Scientist: The target is a DUF3892 domain-containing protein from Bacillota: MEKEQFVAVRRNSDGDLIAFKSNTGKEYDYETAKELCEQGLISNAQTFKGKGGGTYIRGIVDGDKDNNLSNLPTF

The starting antibody Fv, numbered sequentially along each chain, is: VH: EVQLVQSGAEVKKPGESLKISCKGSGYSAIFSEIAWVRQMPGKGLEWMGMIDPSDSIIRYSPSFQGQVTISADKSITTAYLQWSSLKASDTAMYYCARGKTDLDDVLAYWGQGTLVTVSS VL: DIVMTQTPLSSPVTLGQPASISCRSSQSLLDDDGDNELSWLQQRPGQPPRLLIYKASNRFSGVPDRFSGSGAGTDFTLKISRVEAEDVGVYYCMQSNQALRTFGGGTKVEIK

All structures and outcomes here are computed rather than measured.

What does heavy-chain D55T do?

Colleague: Predicted binding is reduced. In CDR-H2, D55 forms a salt bridge with target K34, rests against G54 and hydrogen-bonds to the target's T55 backbone. The threonine candidate has no reliable placement; its short, branched side chain may fit poorly here.

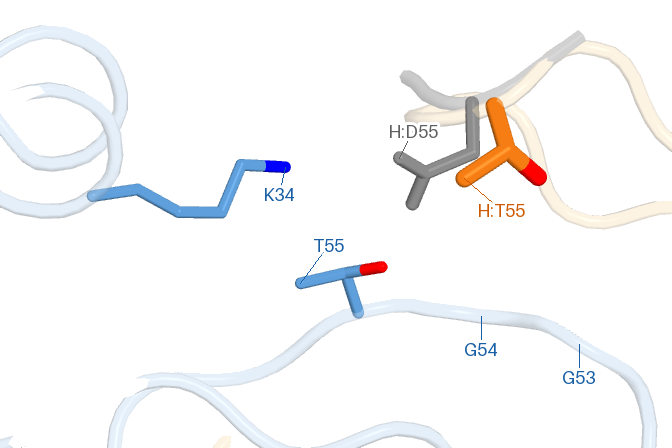
Heavy-chain D55T, with the old side chain gray, the new one orange, and target K34, G53, G54 and T55 blue. Throughout, dashed lines are the polar contacts of just the one model drawn; the text follows the consensus of the predictions, so the two can differ.

Scientist: And heavy-chain T101N, in CDR-H3?

Colleague: This replacement is expected to enhance affinity. Threonine makes backbone hydrogen bonds to target D16 and Y30. Asparagine instead nestles against D16, L17, Y30 and Y56, keeping the bond to L17's backbone. It probably fills this site better, although heavy-chain D104 loses contact with target Y56. This becomes the parent sequence.

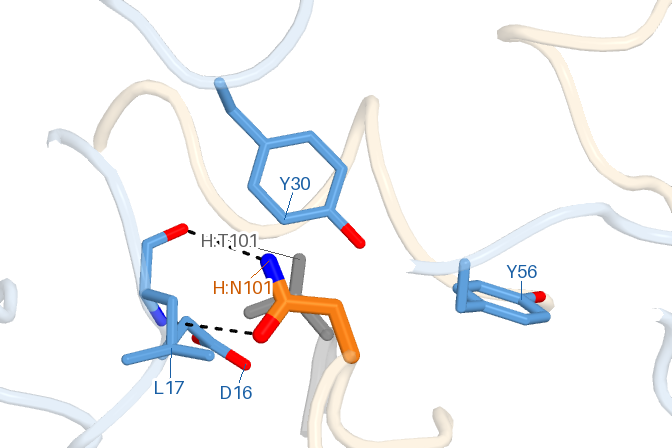
Heavy-chain T101N beside target D16, L17, Y30 and Y56.

Scientist: What about heavy-chain N101P?

Colleague: Predicted binding is sharply reduced, and no dependable complex emerges. Proline restricts the backbone and cannot donate a hydrogen bond, so it may disrupt asparagine's fit against target L17.

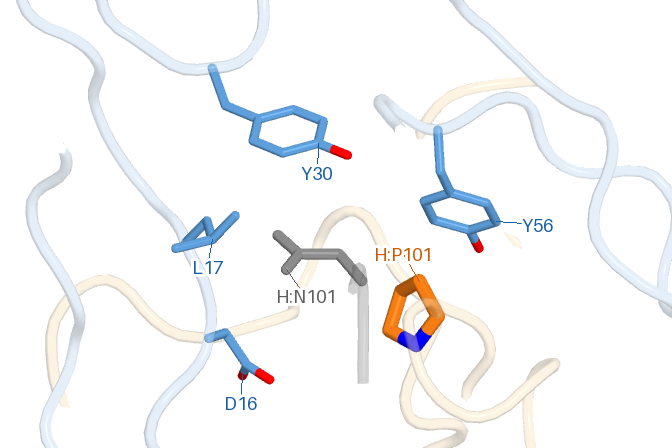
Heavy-chain N101P beside target D16, L17, Y30 and Y56.

Scientist: How does heavy-chain D55E/light-chain Q98D fare?

Colleague: Predicted binding is essentially unchanged. Glutamate adds salt bridges to target K34 and K49, but heavy-chain D52 loses its bond to target Y56, and heavy-chain D105 its bridge to target K51. Gains and losses may cancel. Light-chain position 98 only grazes K51 either way.

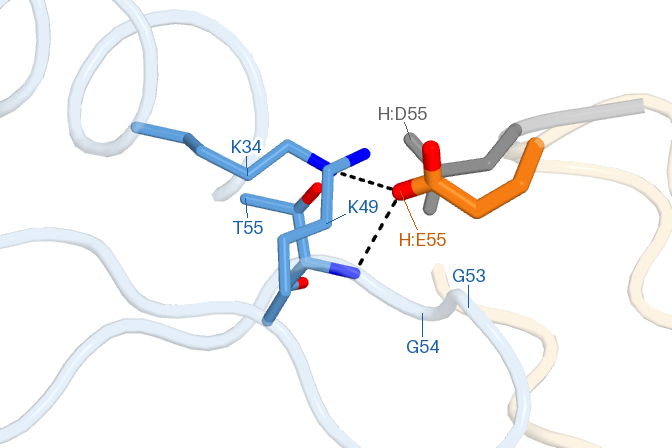
Heavy-chain D55E near target K34, K49, G54 and T55.

Scientist: And light-chain R101L, in CDR-L3?

Colleague: It is expected to reduce affinity greatly. Arginine only brushes target K51 and G52, and the leucine candidate cannot be placed reliably, so the contacts do not explain the loss.

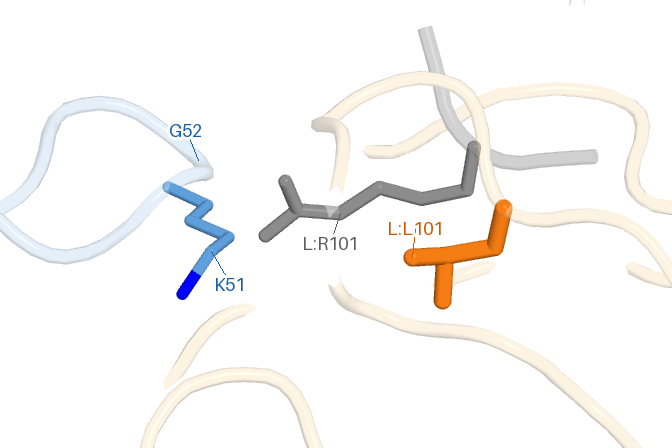
Light-chain R101L near target K51 and G52.

Scientist: What happens with heavy-chain E33M/D55W?

Colleague: Predicted binding falls steeply, leaving the complex uncertain. In the parent sequence, E33 has a backbone hydrogen bond with target Y56, and D55 lies against target G54. Tryptophan may be too bulky there, but either replacement could be responsible.

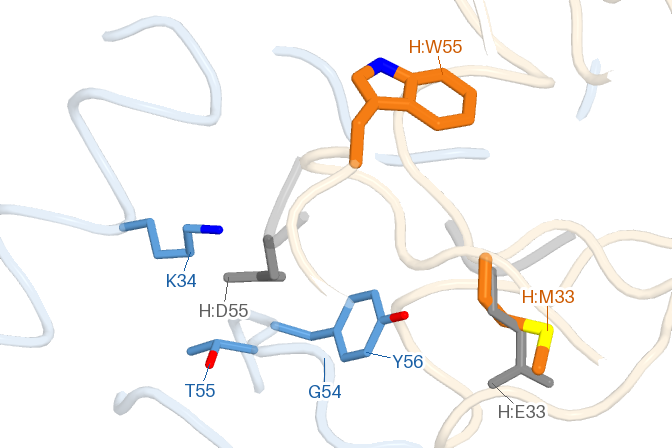
Heavy-chain E33M/D55W laid onto the parent's pose, near target K34, G54, T55 and Y56.

Scientist: And heavy-chain F31L/N101P?

Colleague: A large reduction in affinity is predicted, with no trustworthy pose. The parent's F31, in CDR-H1, contacts target E31. Since N101P alone is already very damaging, this says little about leucine.

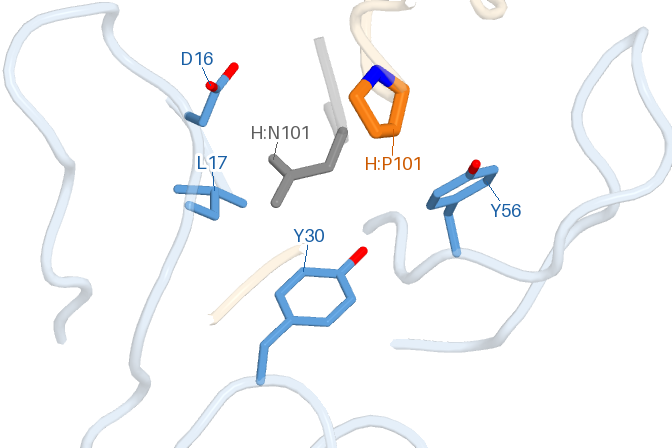
Heavy-chain N101P among target D16, L17, Y30 and Y56.

Scientist: What about heavy-chain F31I/D52I?

Colleague: This pair is expected to reduce affinity. I31 touches target Y30 as well as E31, but I52 cannot make aspartate's hydrogen bond to target Y56. Heavy-chain N101 also loses packing against target L17. Those losses may outweigh the gains, though neither replacement is isolated.

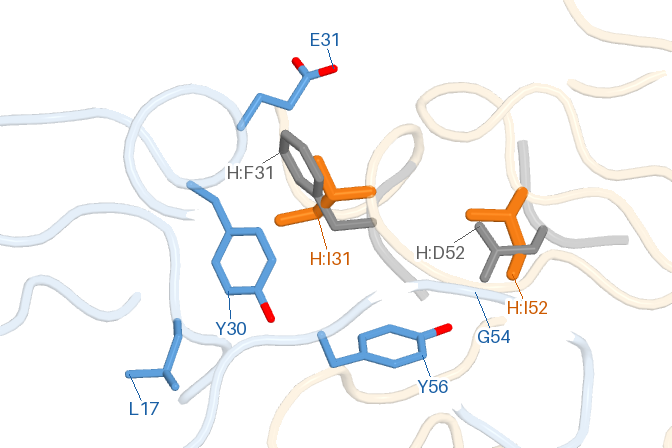
Heavy-chain F31I/D52I near target L17, Y30, E31, G54 and Y56.

Scientist: What does light-chain Q98D do alone?

Colleague: It leaves predicted binding about the same. Glutamine skims target K51 and aspartate makes no lasting contact, suggesting a peripheral position.

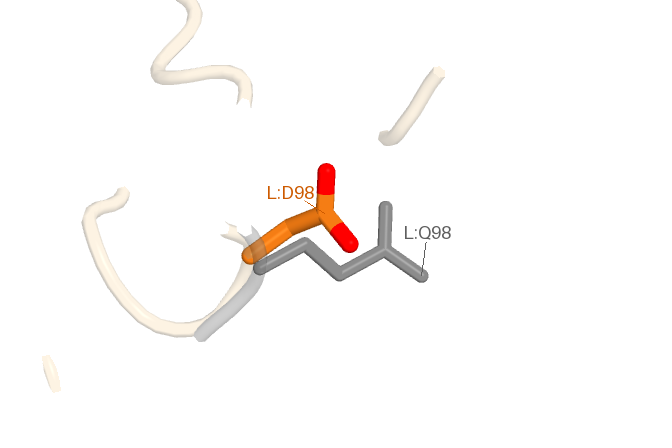
Light-chain Q98D, with no target residue close enough to draw.

Scientist: And heavy-chain R98Y?

Colleague: Predicted binding is greatly reduced. This CDR-H3 arginine forms salt bridges with target D14 and D16. The tyrosine candidate finds no convincing pose, plausibly because a neutral ring cannot complement that acidic loop.

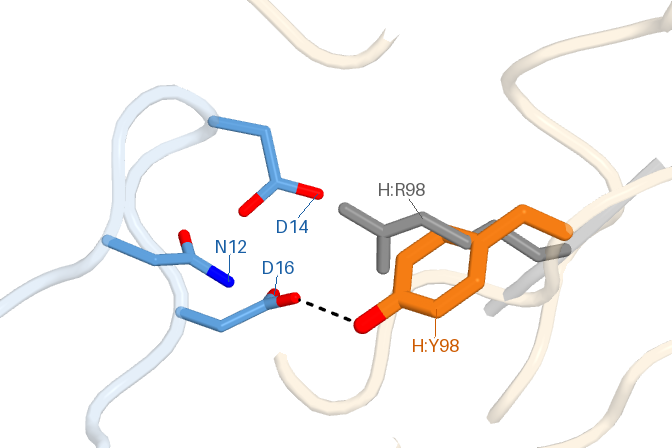
Heavy-chain R98Y near target N12, D14 and D16.

Scientist: How about heavy-chain D55Q/G99Q?

Colleague: Expected affinity holds steady. Q55 keeps aspartate's contacts with target G54 and the T55 backbone, so negative charge seems dispensable here. Where glycine only grazes target D16, Q99 hydrogen-bonds to target Y56, while heavy-chain E33 loses its bond to that tyrosine.

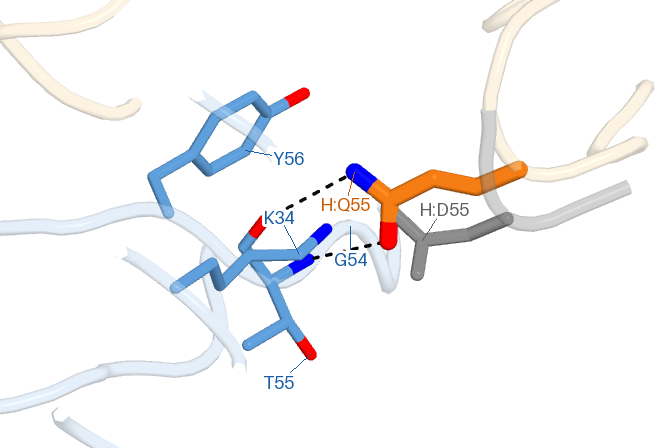
Heavy-chain D55Q near target K34, G54, T55 and Y56.

Scientist: And heavy-chain D52E/D104G?

Colleague: Little changes in predicted binding. E52 gives up the hydrogen bond to target Y56, and G104 the packing against target F48. The contacts do not explain why these losses are tolerated.

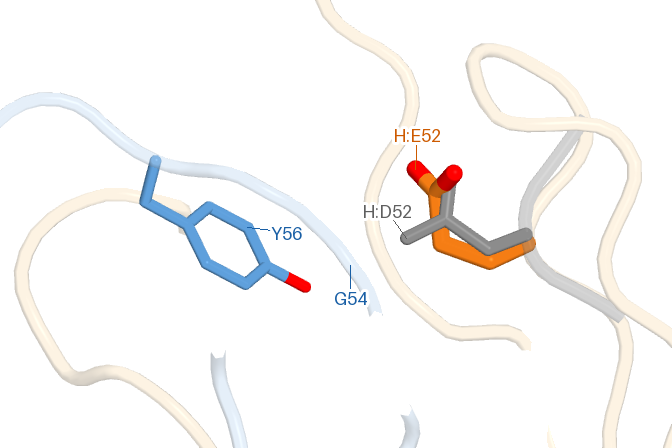
Heavy-chain D52E near target G54 and Y56.

Scientist: What comes of heavy-chain S28I/D104P?

Colleague: Predicted binding is improved. In CDR-H1, I28 loses serine's hydrogen bonds to target N12 and D16 but still leans on D16. In CDR-H3, P104 keeps contact with target F48 and adds Y56. A nonpolar ring may suit these aromatics better than a carboxylate, though the credit belongs to the pair. Both enter the parent sequence.

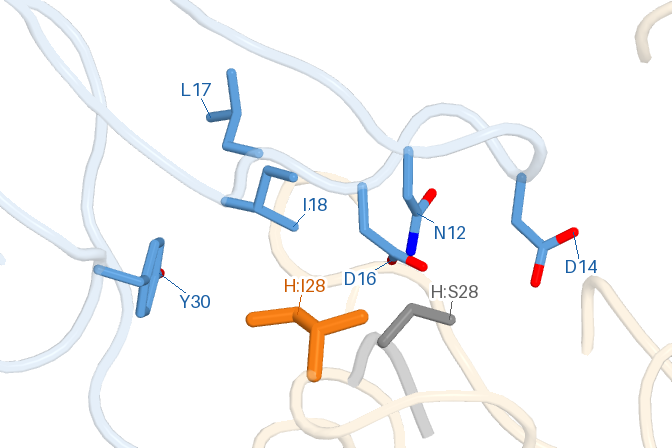
Heavy-chain S28I near target N12, D14, D16 and I18.

Scientist: And heavy-chain P104F/light-chain R101Y?

Colleague: Lower affinity is expected. F104 reaches target R58 in addition to F48 and Y56, but light-chain Y101 scarcely meets target K51, where arginine packs in this parent. Heavy-chain N101 also loses its contacts with target D16. Either replacement could account for the decline.

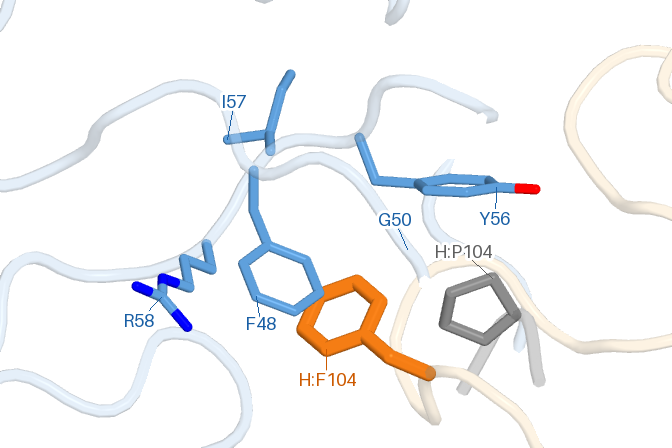
Heavy-chain P104F near target F48, G50, Y56 and R58.

Scientist: What about heavy-chain E33V/R98K?

Colleague: Predicted binding is effectively unchanged. Lysine keeps the salt bridge to target D16 and bonds to D14's backbone instead of bridging its side chain, suggesting that positive charge is what matters. Position 33 makes only glancing contact before and after.

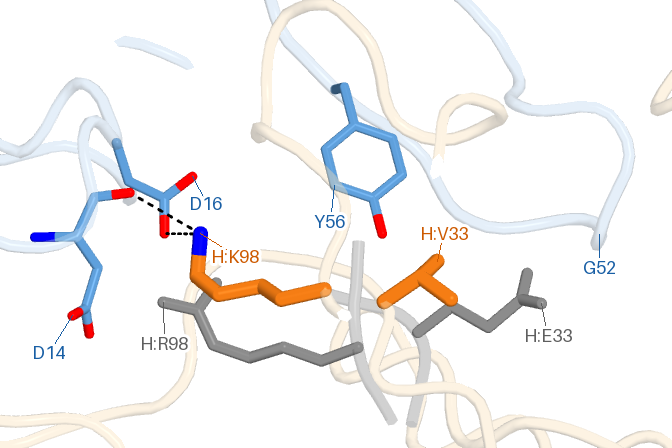
Heavy-chain E33V/R98K near target D14, D16, G52 and Y56.

Scientist: And heavy-chain G99T/K100R?

Colleague: The pair is expected to enhance affinity, and joins the parent sequence. T99, like glycine, hardly reaches target D16. R100 trades lysine's hydrogen bonds to the target's D14 and G15 backbones for packing against G15, and heavy-chain P104 gains contact with target G50. The loop may settle more snugly, but R100 also lies near the like-charged target R11, so the contacts explain the gain only partly.

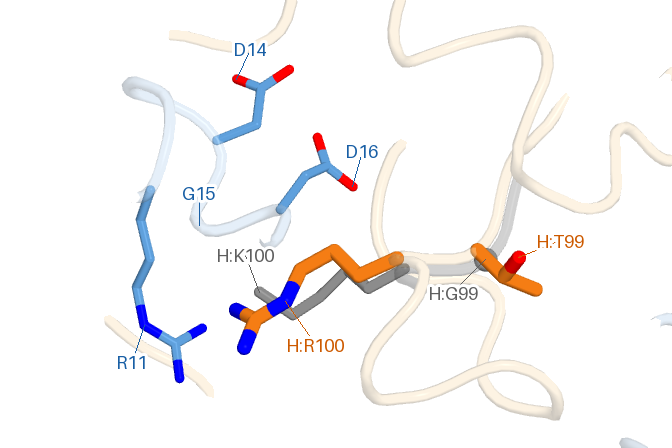
Heavy-chain G99T/K100R near target R11, D14, G15 and D16.

Scientist: How does heavy-chain F31H/R59K fare?

Colleague: Predicted binding stays level, so the parent sequence stands. H31 gains a hydrogen bond to target E31 but loses phenylalanine's contact with Y30, perhaps an even trade. K59 preserves arginine's bond to the target's G52 backbone.

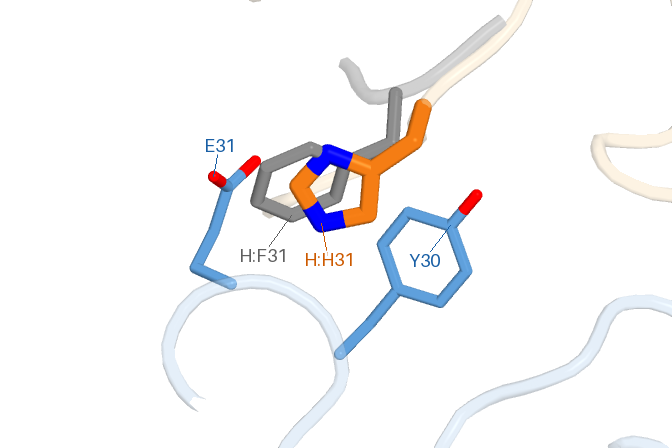
Heavy-chain F31H near target Y30 and E31.

Scientist: Which candidate is best overall?

Colleague: Heavy-chain S28I/G99T/K100R/T101N/D104P, with predicted binding greatly improved over the start: VH: EVQLVQSGAEVKKPGESLKISCKGSGYIAIFSEIAWVRQMPGKGLEWMGMIDPSDSIIRYSPSFQGQVTISADKSITTAYLQWSSLKASDTAMYYCARTRNDLPDVLAYWGQGTLVTVSS VL: DIVMTQTPLSSPVTLGQPASISCRSSQSLLDDDGDNELSWLQQRPGQPPRLLIYKASNRFSGVPDRFSGSGAGTDFTLKISRVEAEDVGVYYCMQSNQALRTFGGGTKVEIK

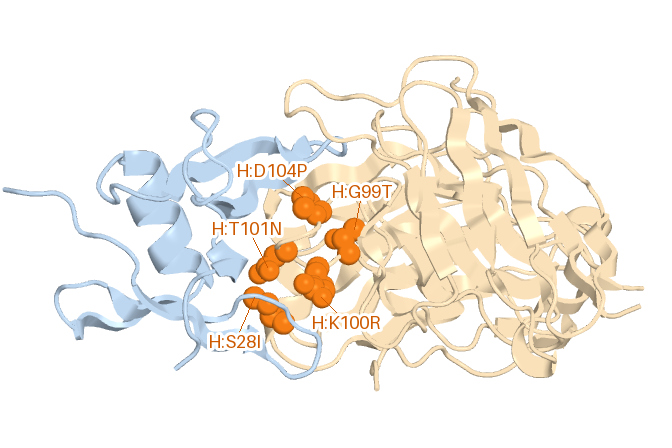
The final complex, with the target pale blue, the binder pale orange and side chains differing from the start as orange spheres.

Scientist: What does this target want from a binder?

Colleague: The predictions favor an interface centered on heavy-chain CDR-H3: a positive residue at 98 facing target D14 and D16, and asparagine at 101 against target L17, Y30 and Y56. They also favor heavy-chain P104 on the target's aromatics together with I28, and T99 together with R100, each supported only as a pair.

Around that core, the modelled complex pairs acidic side chains with basic ones: heavy-chain D102 with target R11, and light-chain D31 and D33 with target K51 and R58, though no candidate tests these. Heavy-chain 55 appears to accept aspartate, glutamate or glutamine, all bonding to the target's T55 backbone.

The predictions argue against heavy-chain D55T, R98Y and N101P, the heavy-chain pairs E33M/D55W and F31I/D52I, and replacing light-chain R101, however modest its contacts look.